Interviewer: The target is a DUF4377 domain-containing protein: MKTISNILLFAFFLFFASCKDSEGFLVQETNYIVASSKADCQGIGPQKCYLIKEKNTQDWQYLYSTIIGFKYEEGFEYEVLISEKEIENPPQDSSSIAYTLLKVISKIEKTSENLPN

The starting nanobody is: QVQLVESGGGMVQPGGSLRLSCAASVFTFSYYNMAWVRRAPGKGPEWVSTIKNGDGETYYADSVKGRFTISRDNAKNTLYLQMNSLKPEDTALYYCARGPQGISSSPHPPIVYWGQGTQVTVSS

In silico complex, binder last:
Amino acid sequence: MKTISNILLFAFFLFFASCKDSEGFLVQETNYIVASSKADCQGIGPQKCYLIKEKNTQDWQYLYSTIIGFKYEEGFEYEVLISEKEIENPPQDSSSIAYTLLKVISKIEKTSENLPN
Amino acid sequence: QVQLVESGGGMVQPGGSLRLSCAASVFTFSYYNMAWVRRAPGKGPEWVSTIKNGDGETYYADSVKGRFTISRDNAKNTLYLQMNSLKPEDTALYYCARGPQGISSSPHPPIVYWGQGTQVTVSS
């Protein structure tokens, strides 16, 4: 997306963080904390999910998708920068999001706290 | 509408092989975990295998481990199931299914889309 002028700064800057690319994708970059262990979760059958949360939140959430380019090691809690590339789907279907690792901000050997069962 | 079209079923003798395909359309295939589910005569649905999006971590039911291989080609929007050492108990209608995607507060299954299935029959 082209910069509209050098002047629309703070609020418009946050809006620009979610700009569409030339193929109609909405792209957002988000910092996540990735827990030191995956959790059991139930997709169509049993699988493992990452446990993630945004840096300033407390509740772990299940990520059913992979994080492209991320080499996860059990026993480490990570802070990562993730590209979220979203495609709007037809009205009866949820939007689709690809998660791509942009950067590992930290990788600390520890057991994450307050993990769900 | 999400579309999943299975093919490659047929009749085969015990010990034989088949390769199933599932053509996906109307959604971004590479963003989704994908699975095979089968329904044998007189039985409910049985999960067979899952492949995650991205680097493709795979999961298998104990009944098929070592004999079946799930794979995907994201460039062709196609899911595959290679079935080797087939047994009569593998006889079933095989469905391709679209798995959950993204972030959720729940460890429970989301809404699932699947196709009409392809028949696999293993008999002498």

Designer: All structures and outcomes here are computed predictions, and none is confirmed by experiment.

Interviewer: Numbering sequentially along each chain, what does K52L do in the binder's CDR2?

Designer: Lys52 hydrogen-bonds to the backbone of target Lys48 and Tyr64 and rests against Thr66. Leucine ranks better and is carried forward. It lies against target Gln47, while a few contacts elsewhere drop away. Perhaps lysine's bonds do not repay the cost of partly burying its charge.

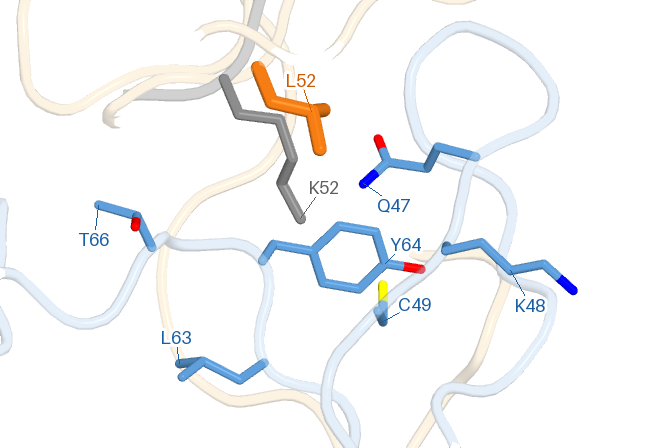
K52L, with the old side chain gray, the new one orange, and target residues including Gln47, Lys48 and Tyr64 blue. In every panel, a dashed line is a polar contact in that particular model; the description keeps to bonds found in a majority of the models.

Interviewer: And I103M, in CDR3?

Designer: Ile103 sits among target Tyr32, Ile52, Gln61 and Tyr99. Predicted affinity is about level with the best design so far, so isoleucine stays. Methionine keeps those partners and adds Leu63, suggesting that either hydrophobic side chain fills this patch adequately.

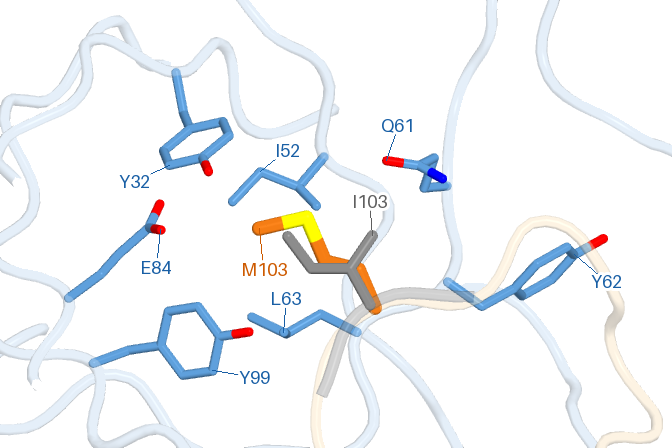
I103M among target Tyr32, Ile52, Gln61, Leu63 and Tyr99.

Interviewer: What about P109T, further along that loop?

Designer: Pro109 leans on target Tyr64. The candidate ranks about the same and is set aside. Threonine retains that contact and hydrogen-bonds to the backbone of target Gln42, possibly just replacing bonds to water.

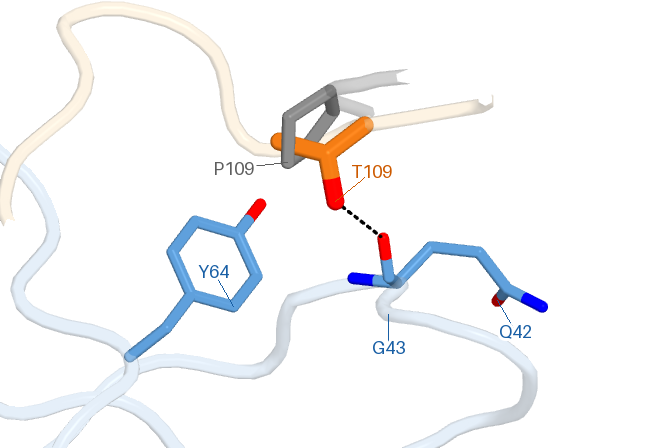
P109T beside target Gln42, Gly43 and Tyr64.

Interviewer: How does N53D fare in CDR2?

Designer: Asn53 touches target Thr66 and bonds to its backbone. The calculation favors aspartate, which joins Leu52 in the best design so far. It bonds to both the backbone and side chain of target Thr66 and meets Ser65, which also gains bonds from binder Gln101 and Gly102. A carboxylate, being a strong hydrogen-bond acceptor, probably suits this hydroxyl-rich stretch.

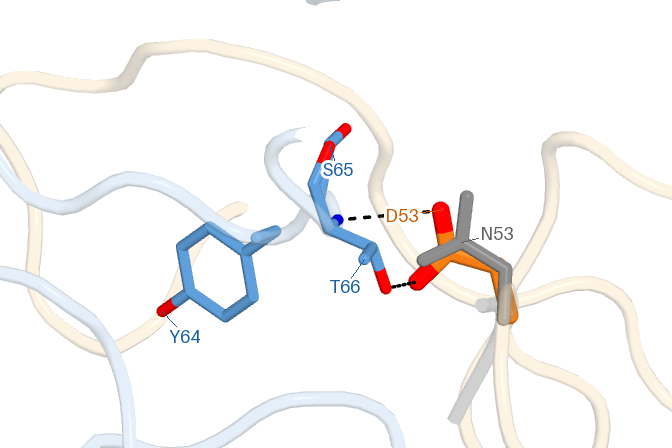
N53D beside target Tyr64, Ser65 and Thr66.

Interviewer: What happens with A35F and S104V together?

Designer: Ala35 in CDR1 touches target Ile44, while Ser104 in CDR3 pairs backbones with target Tyr62 and contacts Tyr64. This pair ranks worse and is dropped. Phenylalanine adds target Gly43 and valine keeps serine's contacts, but bonds from other binder residues to target Tyr64 and Ser65 disappear. Added bulk may shift the binder, though neither mutation can be blamed alone.

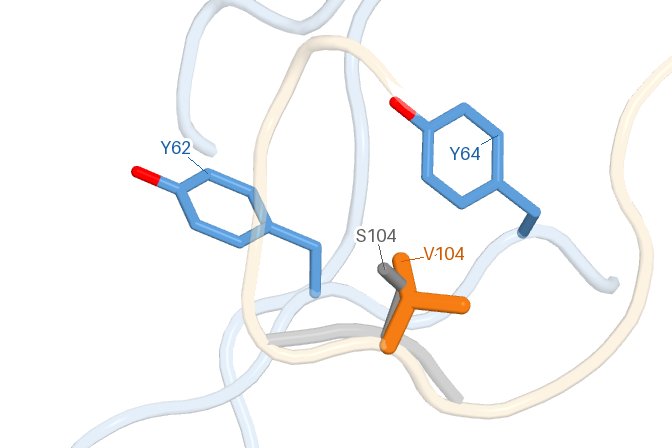
S104V beside target Tyr62 and Tyr64.

Interviewer: And the neighboring S105T?

Designer: Ser105 only grazes target Gln61 and Tyr62. The ranking hardly moves, and serine remains. Threonine is similarly peripheral, so its extra methyl probably has little to engage.

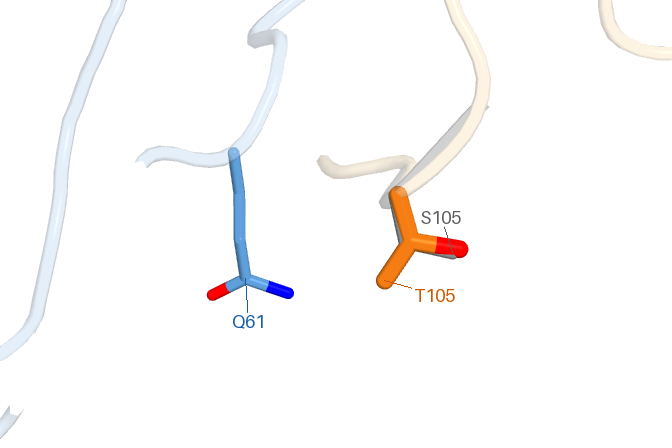
S105T near target Gln61.

Interviewer: What does I111M do in CDR3?

Designer: Ile111 rests on target Ile44. Predicted affinity is essentially unchanged, and the mutation is not kept. Methionine finds no consistent partner, which suggests that this particular contact contributes little.

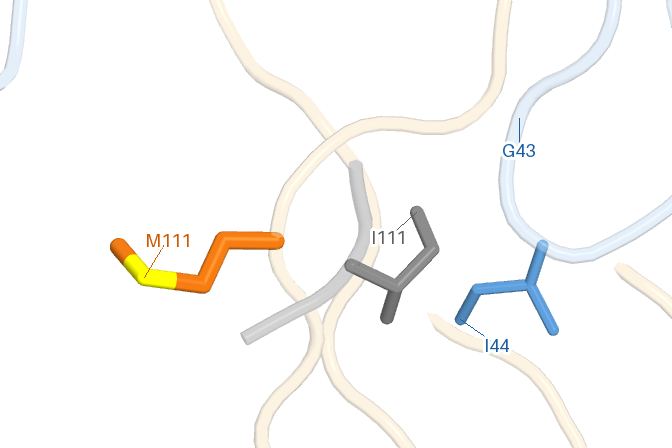
I111M near target Gly43 and Ile44.

Interviewer: How about P100W?

Designer: Pro100, early in CDR3, nestles against target Gly43 and Tyr64. Tryptophan is disfavored by the calculation, so proline stays. The new ring keeps target Tyr64 and bonds to the Ser95 backbone, but leaves Gly43. Binder Tyr32 also loses its bonds to target Asn89 and Ser96, so the large side chain may disturb the seating of CDR1.

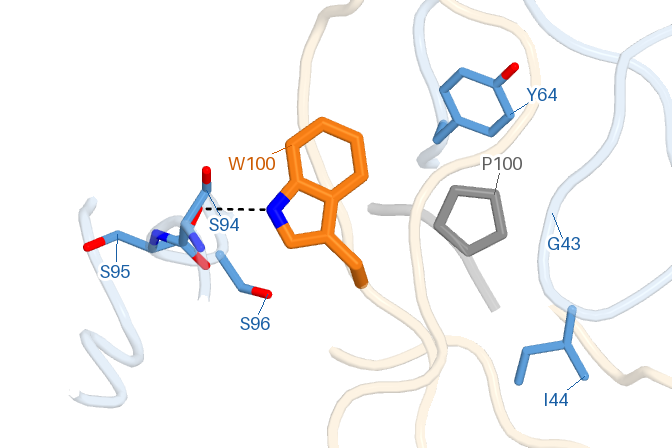
P100W among target Gly43, Tyr64, Ser95 and Ser96.

Interviewer: What comes of combining Y31L and P107N?

Designer: Tyr31 in CDR1 covers target Ile87 and Ala98. Pro107 in CDR3 touches target Tyr62 and bonds through its backbone to Gln42 and Tyr64. Predicted affinity is higher, and both mutations are carried forward. Leucine touches only target Ala98, while asparagine preserves proline's contacts and also lies against target Cys41. The loop may settle more comfortably without proline's constraint, but the credit cannot be divided between the two.

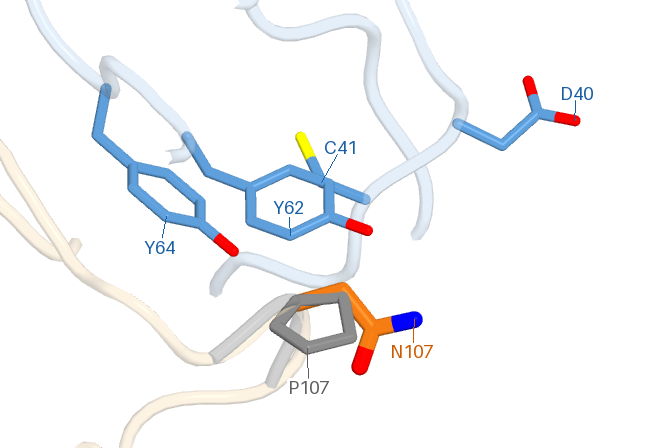
P107N beside target Cys41, Tyr62 and Tyr64.

Interviewer: And A97V, at the base of CDR3?

Designer: Ala97 contacts target Ile44. The calculation has no real preference, leaving alanine in place. Valine meets the same residue, so there seems to be room for it without much reward.

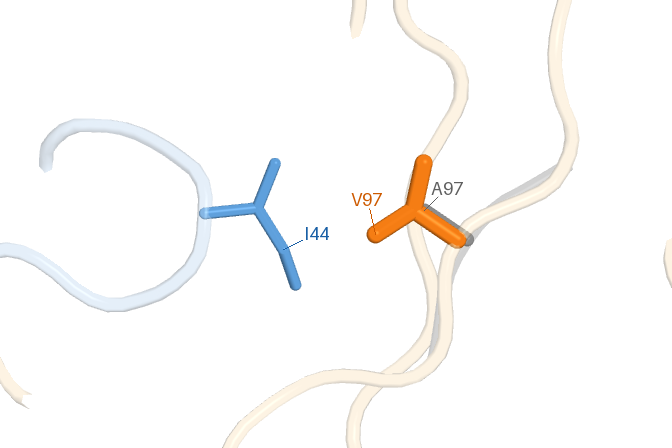
A97V beside target Ile44.

Interviewer: What about G102N with S106V, both in CDR3?

Designer: Gly102 bonds through its backbone to target Tyr64 and Ser65, and the Ser106 backbone also bonds to that tyrosine. This candidate ranks far worse and is discarded. Valine keeps its backbone bond, but asparagine loses both of glycine's and merely brushes the target. That points to a close approach needing glycine, although valine's share is not separated out.

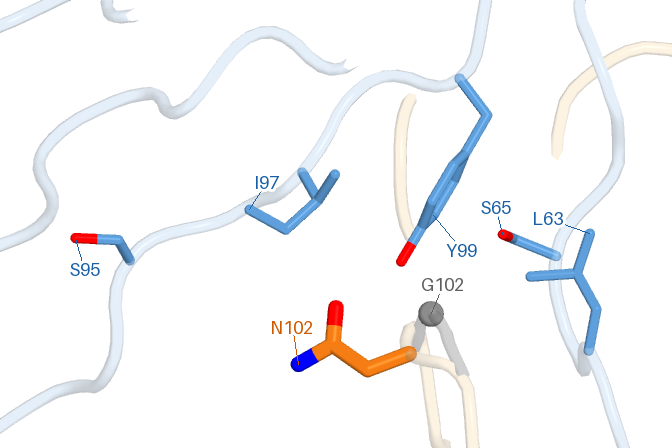
G102N among target Leu63, Ser65, Ser95, Ile97 and Tyr99.

Interviewer: How do D53P and S104V do as a pair?

Designer: Asp53 contacts target Ser65 and bonds to Thr66, while Ser104 lies along target Tyr62 and Tyr64. Predicted affinity is lower, so neither is adopted. Proline still touches target Thr66 but makes no hydrogen bonds, and valine again preserves serine's contacts. The missing bonds are a plausible cause, yet S104V occurs in both this and an earlier disfavored pair and could contribute.

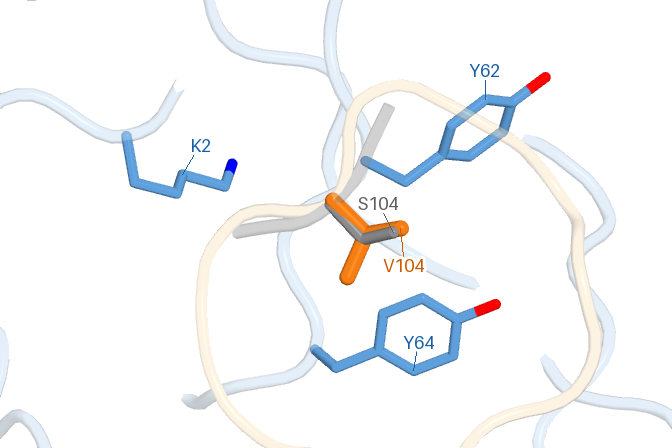
S104V with target Tyr62 and Tyr64.

Interviewer: What does Y32F change in the binder's CDR1?

Designer: Binder Tyr32 touches target Ser96 and hydrogen-bonds to it. The two designs rank about equally, and tyrosine is retained. Phenylalanine keeps the packing without the bond, implying that the hydroxyl is dispensable.

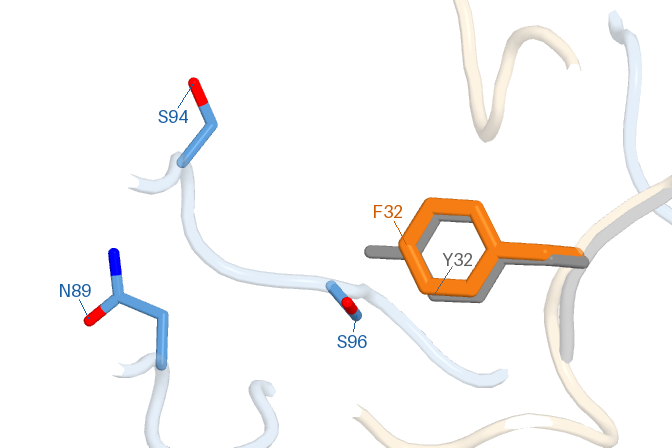
Y32F near target Asn89, Ser94 and Ser96.

Interviewer: And S106L on its own?

Designer: Ser106 offers its backbone bond to target Tyr64. The calculation disfavors leucine, so serine stays. Leucine gives up that bond and reaches target Tyr62 and Pro116, while binder Asn107 loses its hold on target Cys41, Gln42 and Tyr62. A larger hydrophobic side chain may pull this stretch of loop out of position.

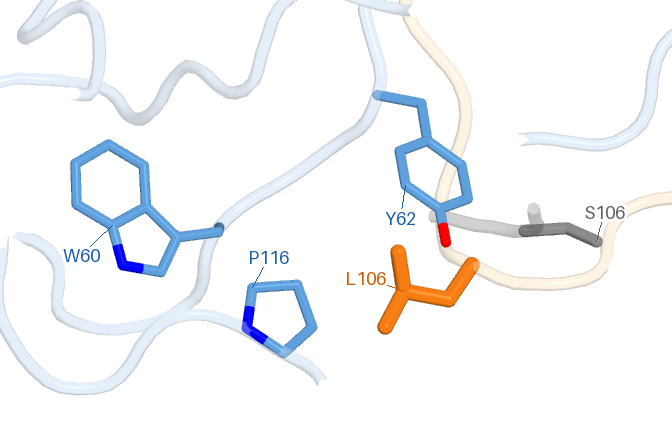
S106L near target Trp60, Tyr62 and Pro116.

Interviewer: What happens with Q101L in CDR3?

Designer: Gln101 hydrogen-bonds to target Ser65 and the backbone of Ile97. Predicted affinity is much lower, and the mutation is rejected. Leucine rests against target Ile97 but can form neither bond, so the amide's bridge between two target segments is probably what matters.

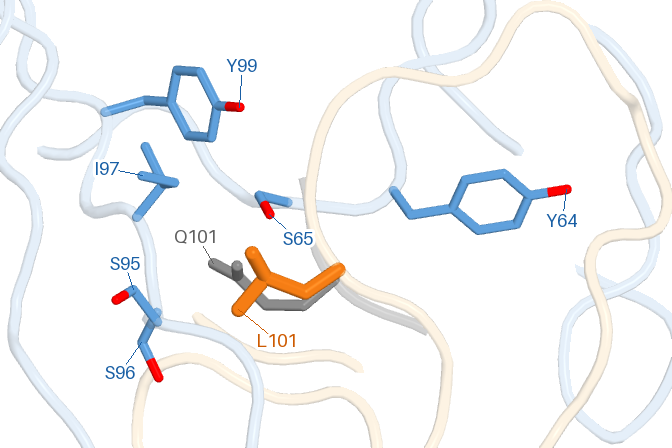
Q101L among target Tyr64, Ser65, Ser96 and Ile97.

Interviewer: Which design is best overall?

Designer: The one carrying Y31L, K52L, N53D and P107N, which ranks far better than the start and has a confidently predicted interface: QVQLVESGGGMVQPGGSLRLSCAASVFTFSLYNMAWVRRAPGKGPEWVSTILDGDGETYYADSVKGRFTISRDNAKNTLYLQMNSLKPEDTALYYCARGPQGISSSNHPPIVYWGQGTQVTVSS

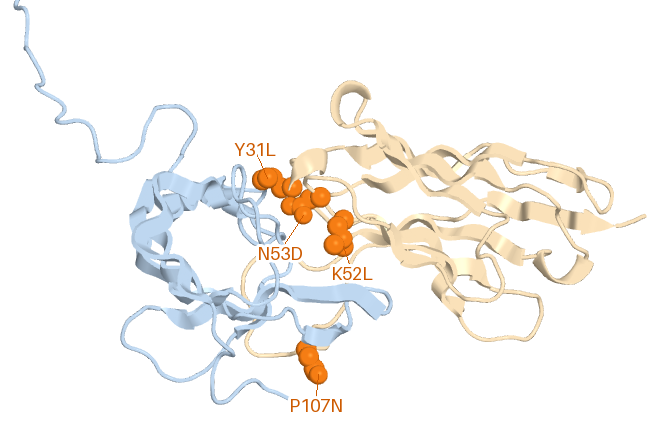
The final complex, with the target pale blue, the binder pale orange, and side chains differing from the start as orange spheres.

Interviewer: So what does this target want from a binder?

Designer: The predictions favor a CDR3 whose backbone bonds closely to target Gln42, Tyr62, Tyr64 and Ser65. In the binder, that goes with proline at 100, a bridging glutamine at 101, a hydrophobic residue at 103, a small serine at 106, and probably glycine at 102 and serine at 104. In CDR2 they favor leucine over lysine at 52, and aspartate at 53 facing target Thr66. Binder Leu31 and Asn107 are supported only as a pair.

Around this core, binder Trp47 covers target Ile44 to Pro46 and binder Arg98 forms a salt bridge with target Asp93, though no candidate tests either. Modest swaps at binder positions 32, 97, 103, 105, 109 and 111 make little computed difference. The predictions argue against bulk at 100 or 106, and against trading the hydrogen bonds at 101 for hydrophobic contact.